The binder covered a surface of β-strands and adjoining loops, together with the C-terminal tail, on the small subunit of nitrite reductase (NAD(P)H) from Gammaproteobacteria. This surface mixed hydrophobic side chains with acidic and basic ones. The binder was a 125-residue nanobody (VHH).

Target sequence: MQRVCELSDLAPNSGVCALINNVQVAIFQLVDSKSQTSVYALSNWDPIGKANVMYRGLIGSISDEPVICSPLYKQHYSLVTGRCFESEEMHLSVYRCVVENQHVFVGLADAATFAA

Starting nanobody: EVQLVESGGGLVQAGGSLRLFCAASGFAFSEYLMAWLRQAPGKRREWVAYIFPSGSARYADSVRDRFTISRDNAKNTVSLQMNSLKPEDTAIYFCAAREPTPYVNSRSSSGETHWGQGTQVTVSS

Folding the sequences together gives this model.
Amino acid sequence: MQRVCELSDLAPNSGVCALINNVQVAIFQLVDSKSQTSVYALSNWDPIGKANVMYRGLIGSISDEPVICSPLYKQHYSLVTGRCFESEEMHLSVYRCVVENQHVFVGLADAATFAA
Amino acid sequence: EVQLVESGGGLVQAGGSLRLFCAASGFAFSEYLMAWLRQAPGKRREWVAYIFPSGSARYADSVRDRFTISRDNAKNTVSLQMNSLKPEDTAIYFCAAREPTPYVNSRSSSGETHWGQGTQVTVSS
Repeated sequence: MQRVCELSDLAPNSGVCALINNVQVAIFQLVDSKSQTSVYALSNWDPIGKANVMYRGLIGSISDEPVICSPLYKQHYSLVTGRCFESEEMHLSVYRCVVENQHVFVGLADAATFAA
Repeated sequence: EVQLVESGGGLVQAGGSLRLFCAASGFAFSEYLMAWLRQAPGKRREWVAYIFPSGSARYADSVRDRFTISRDNAKNTVSLQMNSLKPEDTAIYFCAAREPTPYVNSRSSSGETHWGQGTQVTVSS
């Protein structure tokens, strides 16, 4: 696990990009209607768009599953599993992401657990 | 301590059926996404099916209409009914669990995926 940033560096319902051991990671903060905050870390590489752009995507929900919509071709990836809703072969690696004492930590060891 | 224990694997002829079970303990099962994955010899682990706390289920195209994932929150079990089995379904099948919403400051929300040890399914032609 590596310290990446402060929780306050993340805007609500938006993403940032971080470079961790030469891997670009998109980190998202979601705030629900009860002001509860959750954090997700996924690969910034969009395998359909072939570019490191996922942090700029639009956050949404499909059937109560939180998703990120690619800014290039608008396909949807699950923030929970990394799977692509439109193309089963495509996925994002999903990384461990936790907050401890207002610091955001990311671990690359558990990449792609449900989508790979 | 979190435990996932698979059972129900075995040898079956093509066209046959098996039902896999996964017994879970050590976590709030009803709040977790549960999944089945499989790994064939020499291949990467691949997604088979998953089921959300709401009961919403999704399937890989290769198993759609043949496999059914279900959960029993009273027994802390998830199962996979596998019908019309093919030799290409031969693999080690793994049960997995993950929190779908990793809230900040939750001591139970580590962002970690929990895995079972796997159960072998072999489909003979």

Numbering runs sequentially along each chain and follows no antibody scheme. All structures were computed, and every change in binding reflects a model's assessment of the predicted interface rather than a measurement. Each round mutated the running best and was compared with it.

## Round 1: R58Y+R98F+T101A

R58Y+R98F+T101A was predicted to weaken binding greatly. In the starting design, R58 in CDR2 lay against target R83 despite their shared positive charge. In CDR3, R98 rested on target V94 and F114, while T101 only grazed target S38 and Y40. The variant could not be placed reliably on the target, so its new contacts were unknown. Removing a like-charge pair might seem helpful, but any benefit was outweighed, and no single mutation could be blamed.

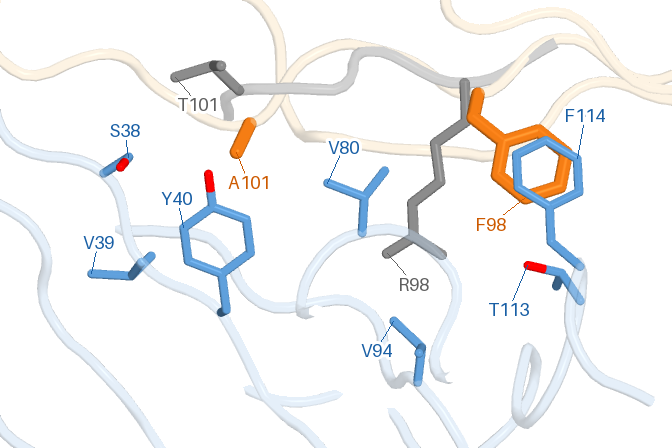
R98F and T101A laid onto the earlier pose, with old side chains in gray, new ones in orange and target residues, including S38, Y40, V94 and F114, in blue. The close-ups each come from a single predicted structure, whose polar contacts are dashed; the text follows the consensus of the predictions, so the two can differ.

## Round 2: R107Y

With R107Y in CDR3, predicted affinity decreased sharply. Binder R107 had made no consistent contact with the target, and the tyrosine variant had no dependable binding geometry. The mutation exchanged a flexible, charged side chain for an aromatic ring, but the contacts did not explain the loss.

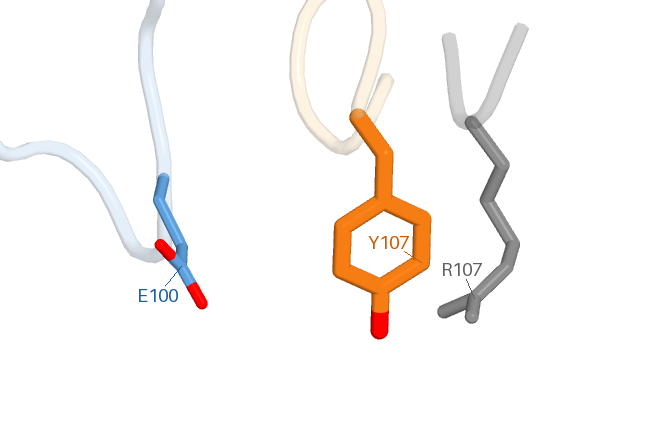
The binder's R107Y mutation, shown with target E100.

## Round 3: T113Q

T113Q made the modelled interaction weaker. Binder T113, near the end of CDR3, had leaned on F114 in the target's tail. Glutamine is longer and lacks threonine's branching methyl group, so it may have fitted less well beside that ring, although the variant's placement was too uncertain to show this.

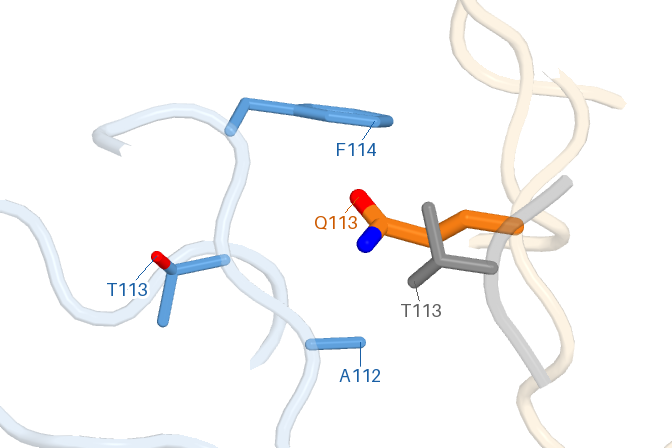
The binder's T113Q mutation beside target A112, T113 and F114.

## Round 4: P102Y

P102Y was predicted to destabilize the complex severely. Binder P102 had sat against target Y40, a common pairing of proline with an aromatic ring. No trustworthy arrangement emerged for the variant. Proline is compact and restricts the backbone, so a larger replacement may have disturbed both the local fit and the shape of CDR3.

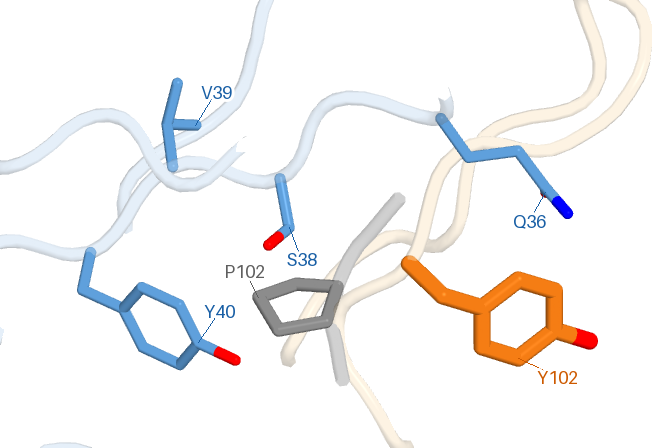
P102Y laid onto the earlier pose, with target Q36, S38, V39 and Y40.

## Round 5: V104P

Predicted affinity fell steeply with V104P. Binder V104 in CDR3 had formed a backbone-to-backbone hydrogen bond with target T37 while nestling against target T37 and V99. Proline lacks a backbone NH and fits poorly into strand-like pairing, so it could have disrupted both interactions. This remained an inference, since the model did not settle on a bound structure.

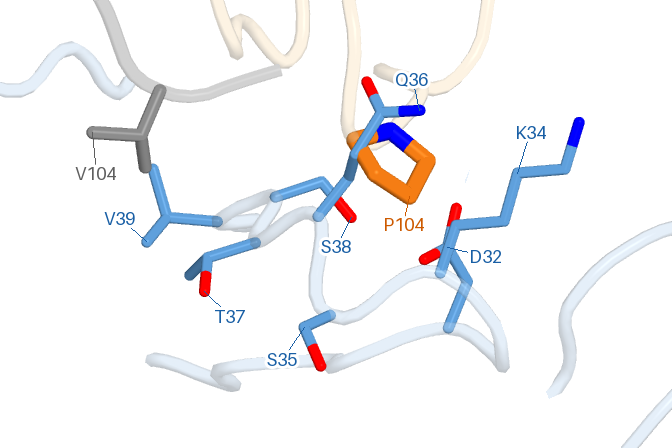
V104P laid onto the earlier pose, with target residues including Q36, T37, S38 and V39.

## Round 6: Y103F

The modelled interaction became much weaker after Y103F. Binder Y103 in CDR3 had hydrogen-bonded to target D32 and rested against target Q36. Phenylalanine keeps the ring and loses only the hydroxyl. Although the variant's contacts could not be assigned, the result suggested that target D32 needed a hydrogen-bond donor at this position.

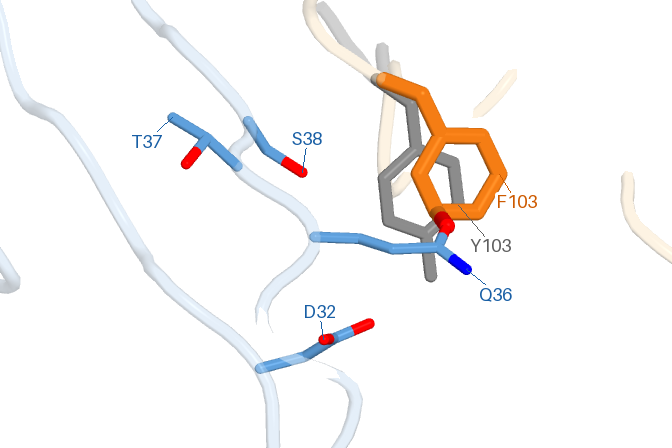
Y103F with target D32, Q36, T37 and S38.

## Round 7: V104S

V104S was predicted to weaken binding by a wide margin, and it left the nanobody's placement unresolved. Unlike proline, serine could in principle keep valine's backbone bond to target T37, but it offers little nonpolar surface to target T37 and V99. The two substitutions together suggested that valine's branched hydrophobic side chain mattered in its own right.

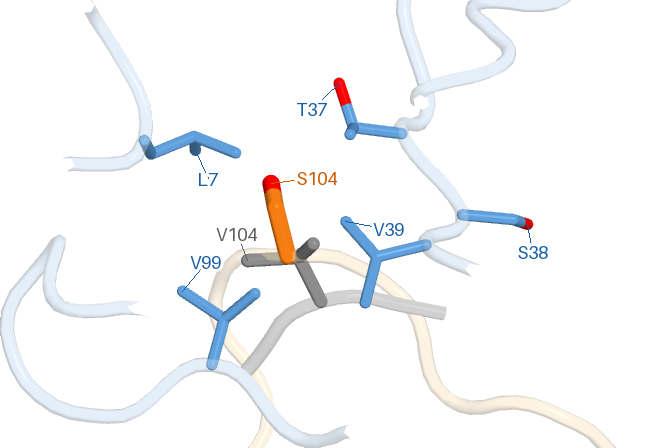
V104S among target L7, T37, S38, V39 and V99.

## Round 8: E112A

E112A in CDR3 decreased predicted affinity. Binder E112 had lain near target D110, so alanine might have been expected to relieve repulsion between two acids. That contact did not account for the result, and the variant gave no reliable structure to examine. The starting design remained the running best.

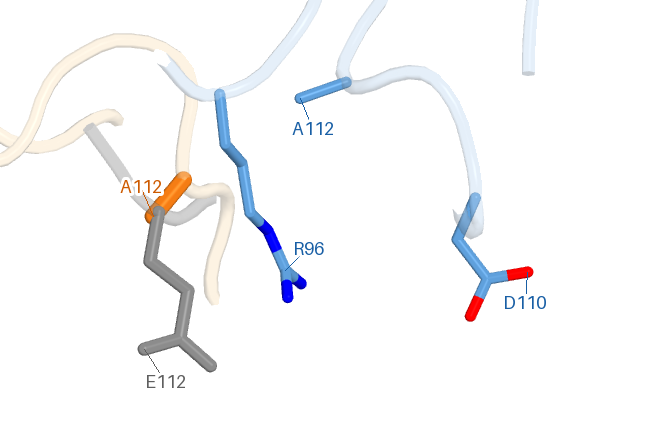
The binder's E112A mutation with target R96, D110 and A112.

## Round 9: Y103R

Y103R was predicted to strengthen binding, and the variant became the running best. Where tyrosine had offered target D32 a hydrogen bond, arginine formed a salt bridge. It also stayed against target Q36 and added a hydrogen bond to it. Elsewhere, binder R98 gained contact with target V80, the backbone of binder P102 hydrogen-bonded to target S38, and binder S110 hydrogen-bonded to the backbone of target V39.

Phenylalanine, tyrosine and arginine thus ranked in order of their ability to engage a carboxylate, suggesting that polar complementarity mattered more here than an aromatic ring.

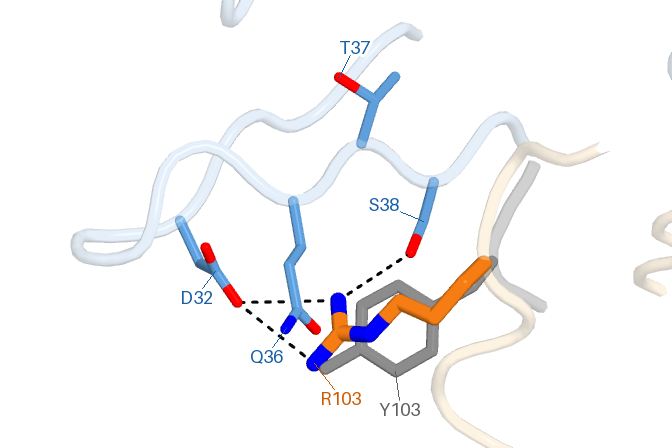
Y103R with target D32, Q36, T37 and S38.

## Round 10: R58V+S109F+S110M

R58V+S109F+S110M brought a large decrease in predicted affinity and was dropped. Binder R58 had lain against target R83, and binder S109 had merely skimmed target R96, C97 and V98. Binder S110 had been more engaged, touching target Y40 and hydrogen-bonding to the backbones of target V39 and C97. Methionine lacks serine's hydroxyl and needs more room, which offered one plausible cause. With simultaneous mutations and no clear bound geometry, the other changes could equally have contributed.

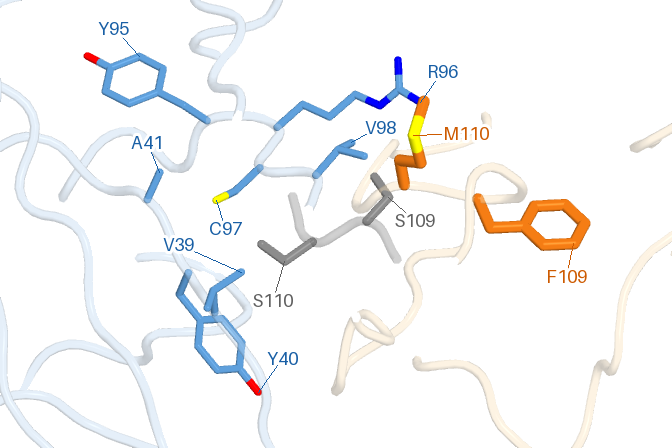
S109F and S110M laid onto the earlier pose, with target residues including V39, Y40, R96, C97 and V98.

## Round 11: E112Q

E112Q was predicted to destabilize the complex greatly. In the running best, binder E112 lay against target R96. Glutamine preserves glutamate's approximate shape but removes its charge. Since alanine had also fared worse, the negative charge may have been useful near that arginine, though no salt bridge was modelled and neither variant could be positioned with confidence.

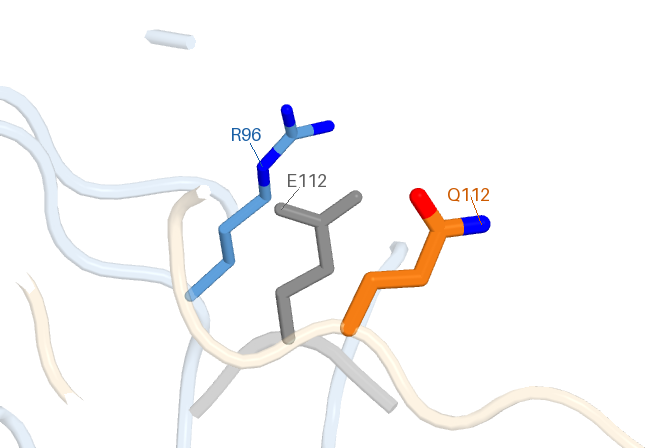
The binder's E112Q mutation beside target R96.

## Round 12: F52L+R98L+P100A

With F52L+R98L+P100A, the modelled interaction became much stronger, and these mutations joined Y103R in the running best. L52 in CDR2 touched target E65, as phenylalanine had. In CDR3, L98 gave up arginine's hydrogen bond to the backbone of target V80 but stayed against target V80 and F114. Binder A100 kept the backbone hydrogen bond to target Y40 while losing proline's contact with target V80.

The surrounding interface also shifted. Binder L33, Y50 and S54 gained contacts with target V80, F114 and D64, respectively, while binder A96 and T113 lost theirs with target F114. Leucine plausibly suited this hydrophobic patch better than charged arginine, without the bulk of the phenylalanine included in round 1. None of these mutations was tested alone, however, so the credit belonged to the combination.

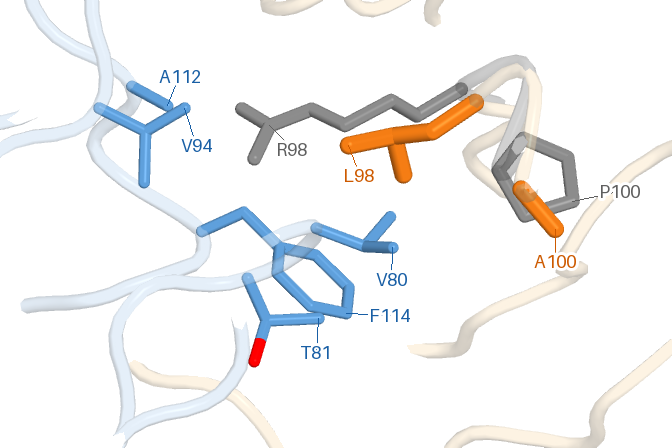
R98L and P100A with target V80, T81, V94, A112 and F114.

## Round 13: Y50V+T101Y+P102I

Y50V+T101Y+P102I was predicted to weaken binding drastically and was not kept. Y50 in CDR2 had hydrogen-bonded to target E65 and R83 and also touched target T81 and F114. Valine has neither the reach nor the hydroxyl for that role. Binder T101 had only brushed the target, whereas binder P102 had rested on target Y40 and bonded through its backbone to target S38. Losing the tyrosine or the proline could have been costly, but the causes were not separated and the variant's binding mode was uncertain.

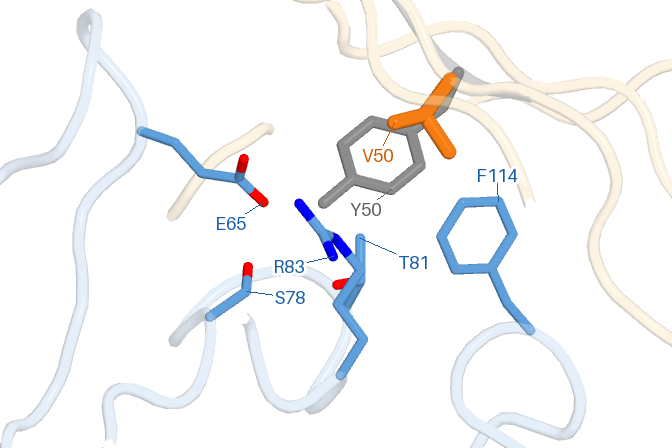
Y50V laid onto the earlier pose, with target E65, S78, T81, R83 and F114.

## Round 14: G111A

Predicted affinity decreased with G111A in CDR3, so glycine stayed. It had scarcely reached target V94, Y95 and R96, whereas alanine pressed against them. Binder P102 gained a backbone bond with target V39, and binder S109 met target R96. In exchange, binder L33 lost contact with target V80, binder R58 no longer rested on target R83, and binder S110 lost its bond to the backbone of target V39. The added methyl group may have gained local contact at the expense of the wider fit.

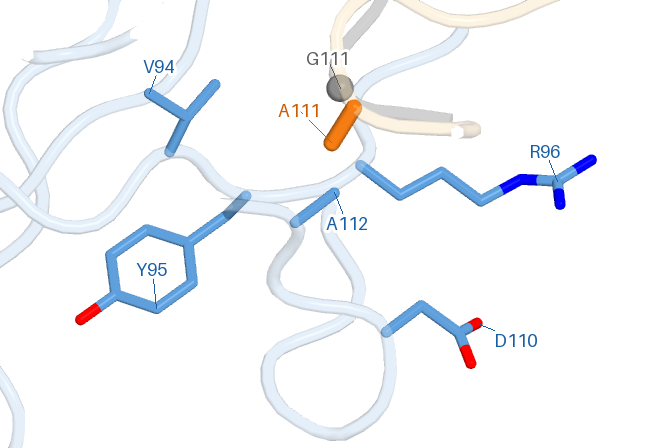
G111A with target V94, Y95, R96, D110 and A112.

## Round 15: E99P

E99P in CDR3 was predicted to stabilize the complex and was kept. Both glutamate and proline only grazed target V80, so the contact changes lay elsewhere. Binder P102 exchanged its backbone hydrogen bond to target S38 for one with the backbone of target V39. Binder S110 lost its bond to target V39 but settled against target C97, and framework W115 reached target A112. Proline may have favored a suitable loop shape, although removal of the charge could also have contributed.

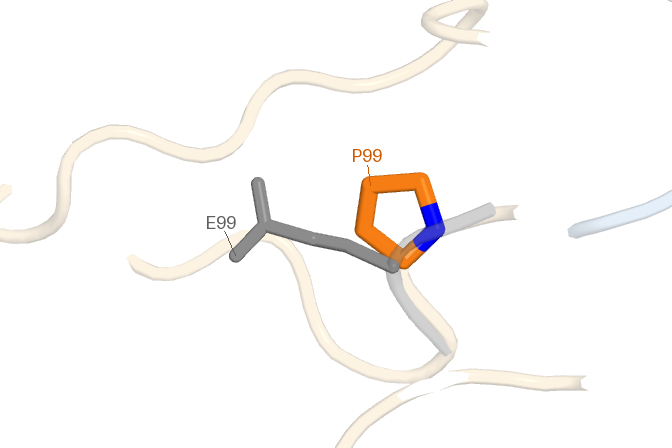
The binder's E99P mutation, with no target residue close enough to be drawn.

## The design and its interface

The overall best design carried F52L+R98L+E99P+P100A+Y103R, and its predicted affinity was far higher than that of the starting nanobody.

Final sequence: EVQLVESGGGLVQAGGSLRLFCAASGFAFSEYLMAWLRQAPGKRREWVAYILPSGSARYADSVRDRFTISRDNAKNTVSLQMNSLKPEDTAIYFCAALPATPRVNSRSSSGETHWGQGTQVTVSS

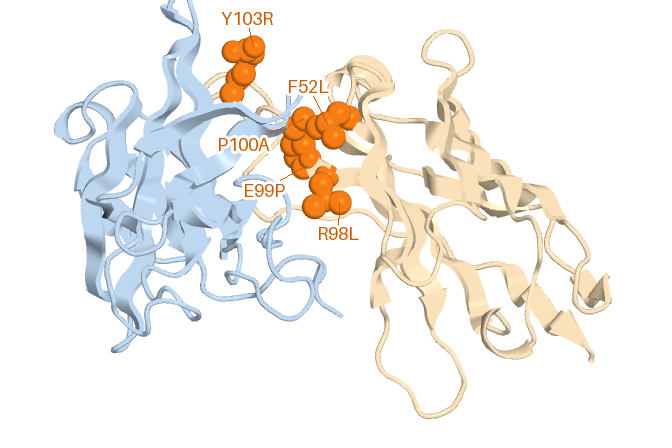
The whole final complex, with the target in pale blue, the binder in pale orange and side chains that differ from the start as orange spheres.

The predictions favored a CDR3 that hydrogen-bonded to the target's backbone, with binder P102, V104 and S110 paired to target V39, T37 and C97. Along this loop, they preferred proline at 102 against target Y40, arginine at 103 facing target D32, and a branched hydrophobic residue at 104 against target V99. Around target V80 and F114, the best design placed nonpolar side chains, including binder L33 and L98, while binder Y50 combined ring contact with hydrogen bonds to target E65 and R83. Support for binder L52, L98 and A100, and for retaining Y50 and S110, came only from modelled contacts and combined mutations.

Binder positions with little direct contact mattered too, with proline favored at 99, arginine at 107 and glycine at 111. The predictions argued against removing the hydrogen-bond donor at binder position 103, placing serine or proline at 104, enlarging 102 or 111, neutralizing E112, or putting glutamine at 113.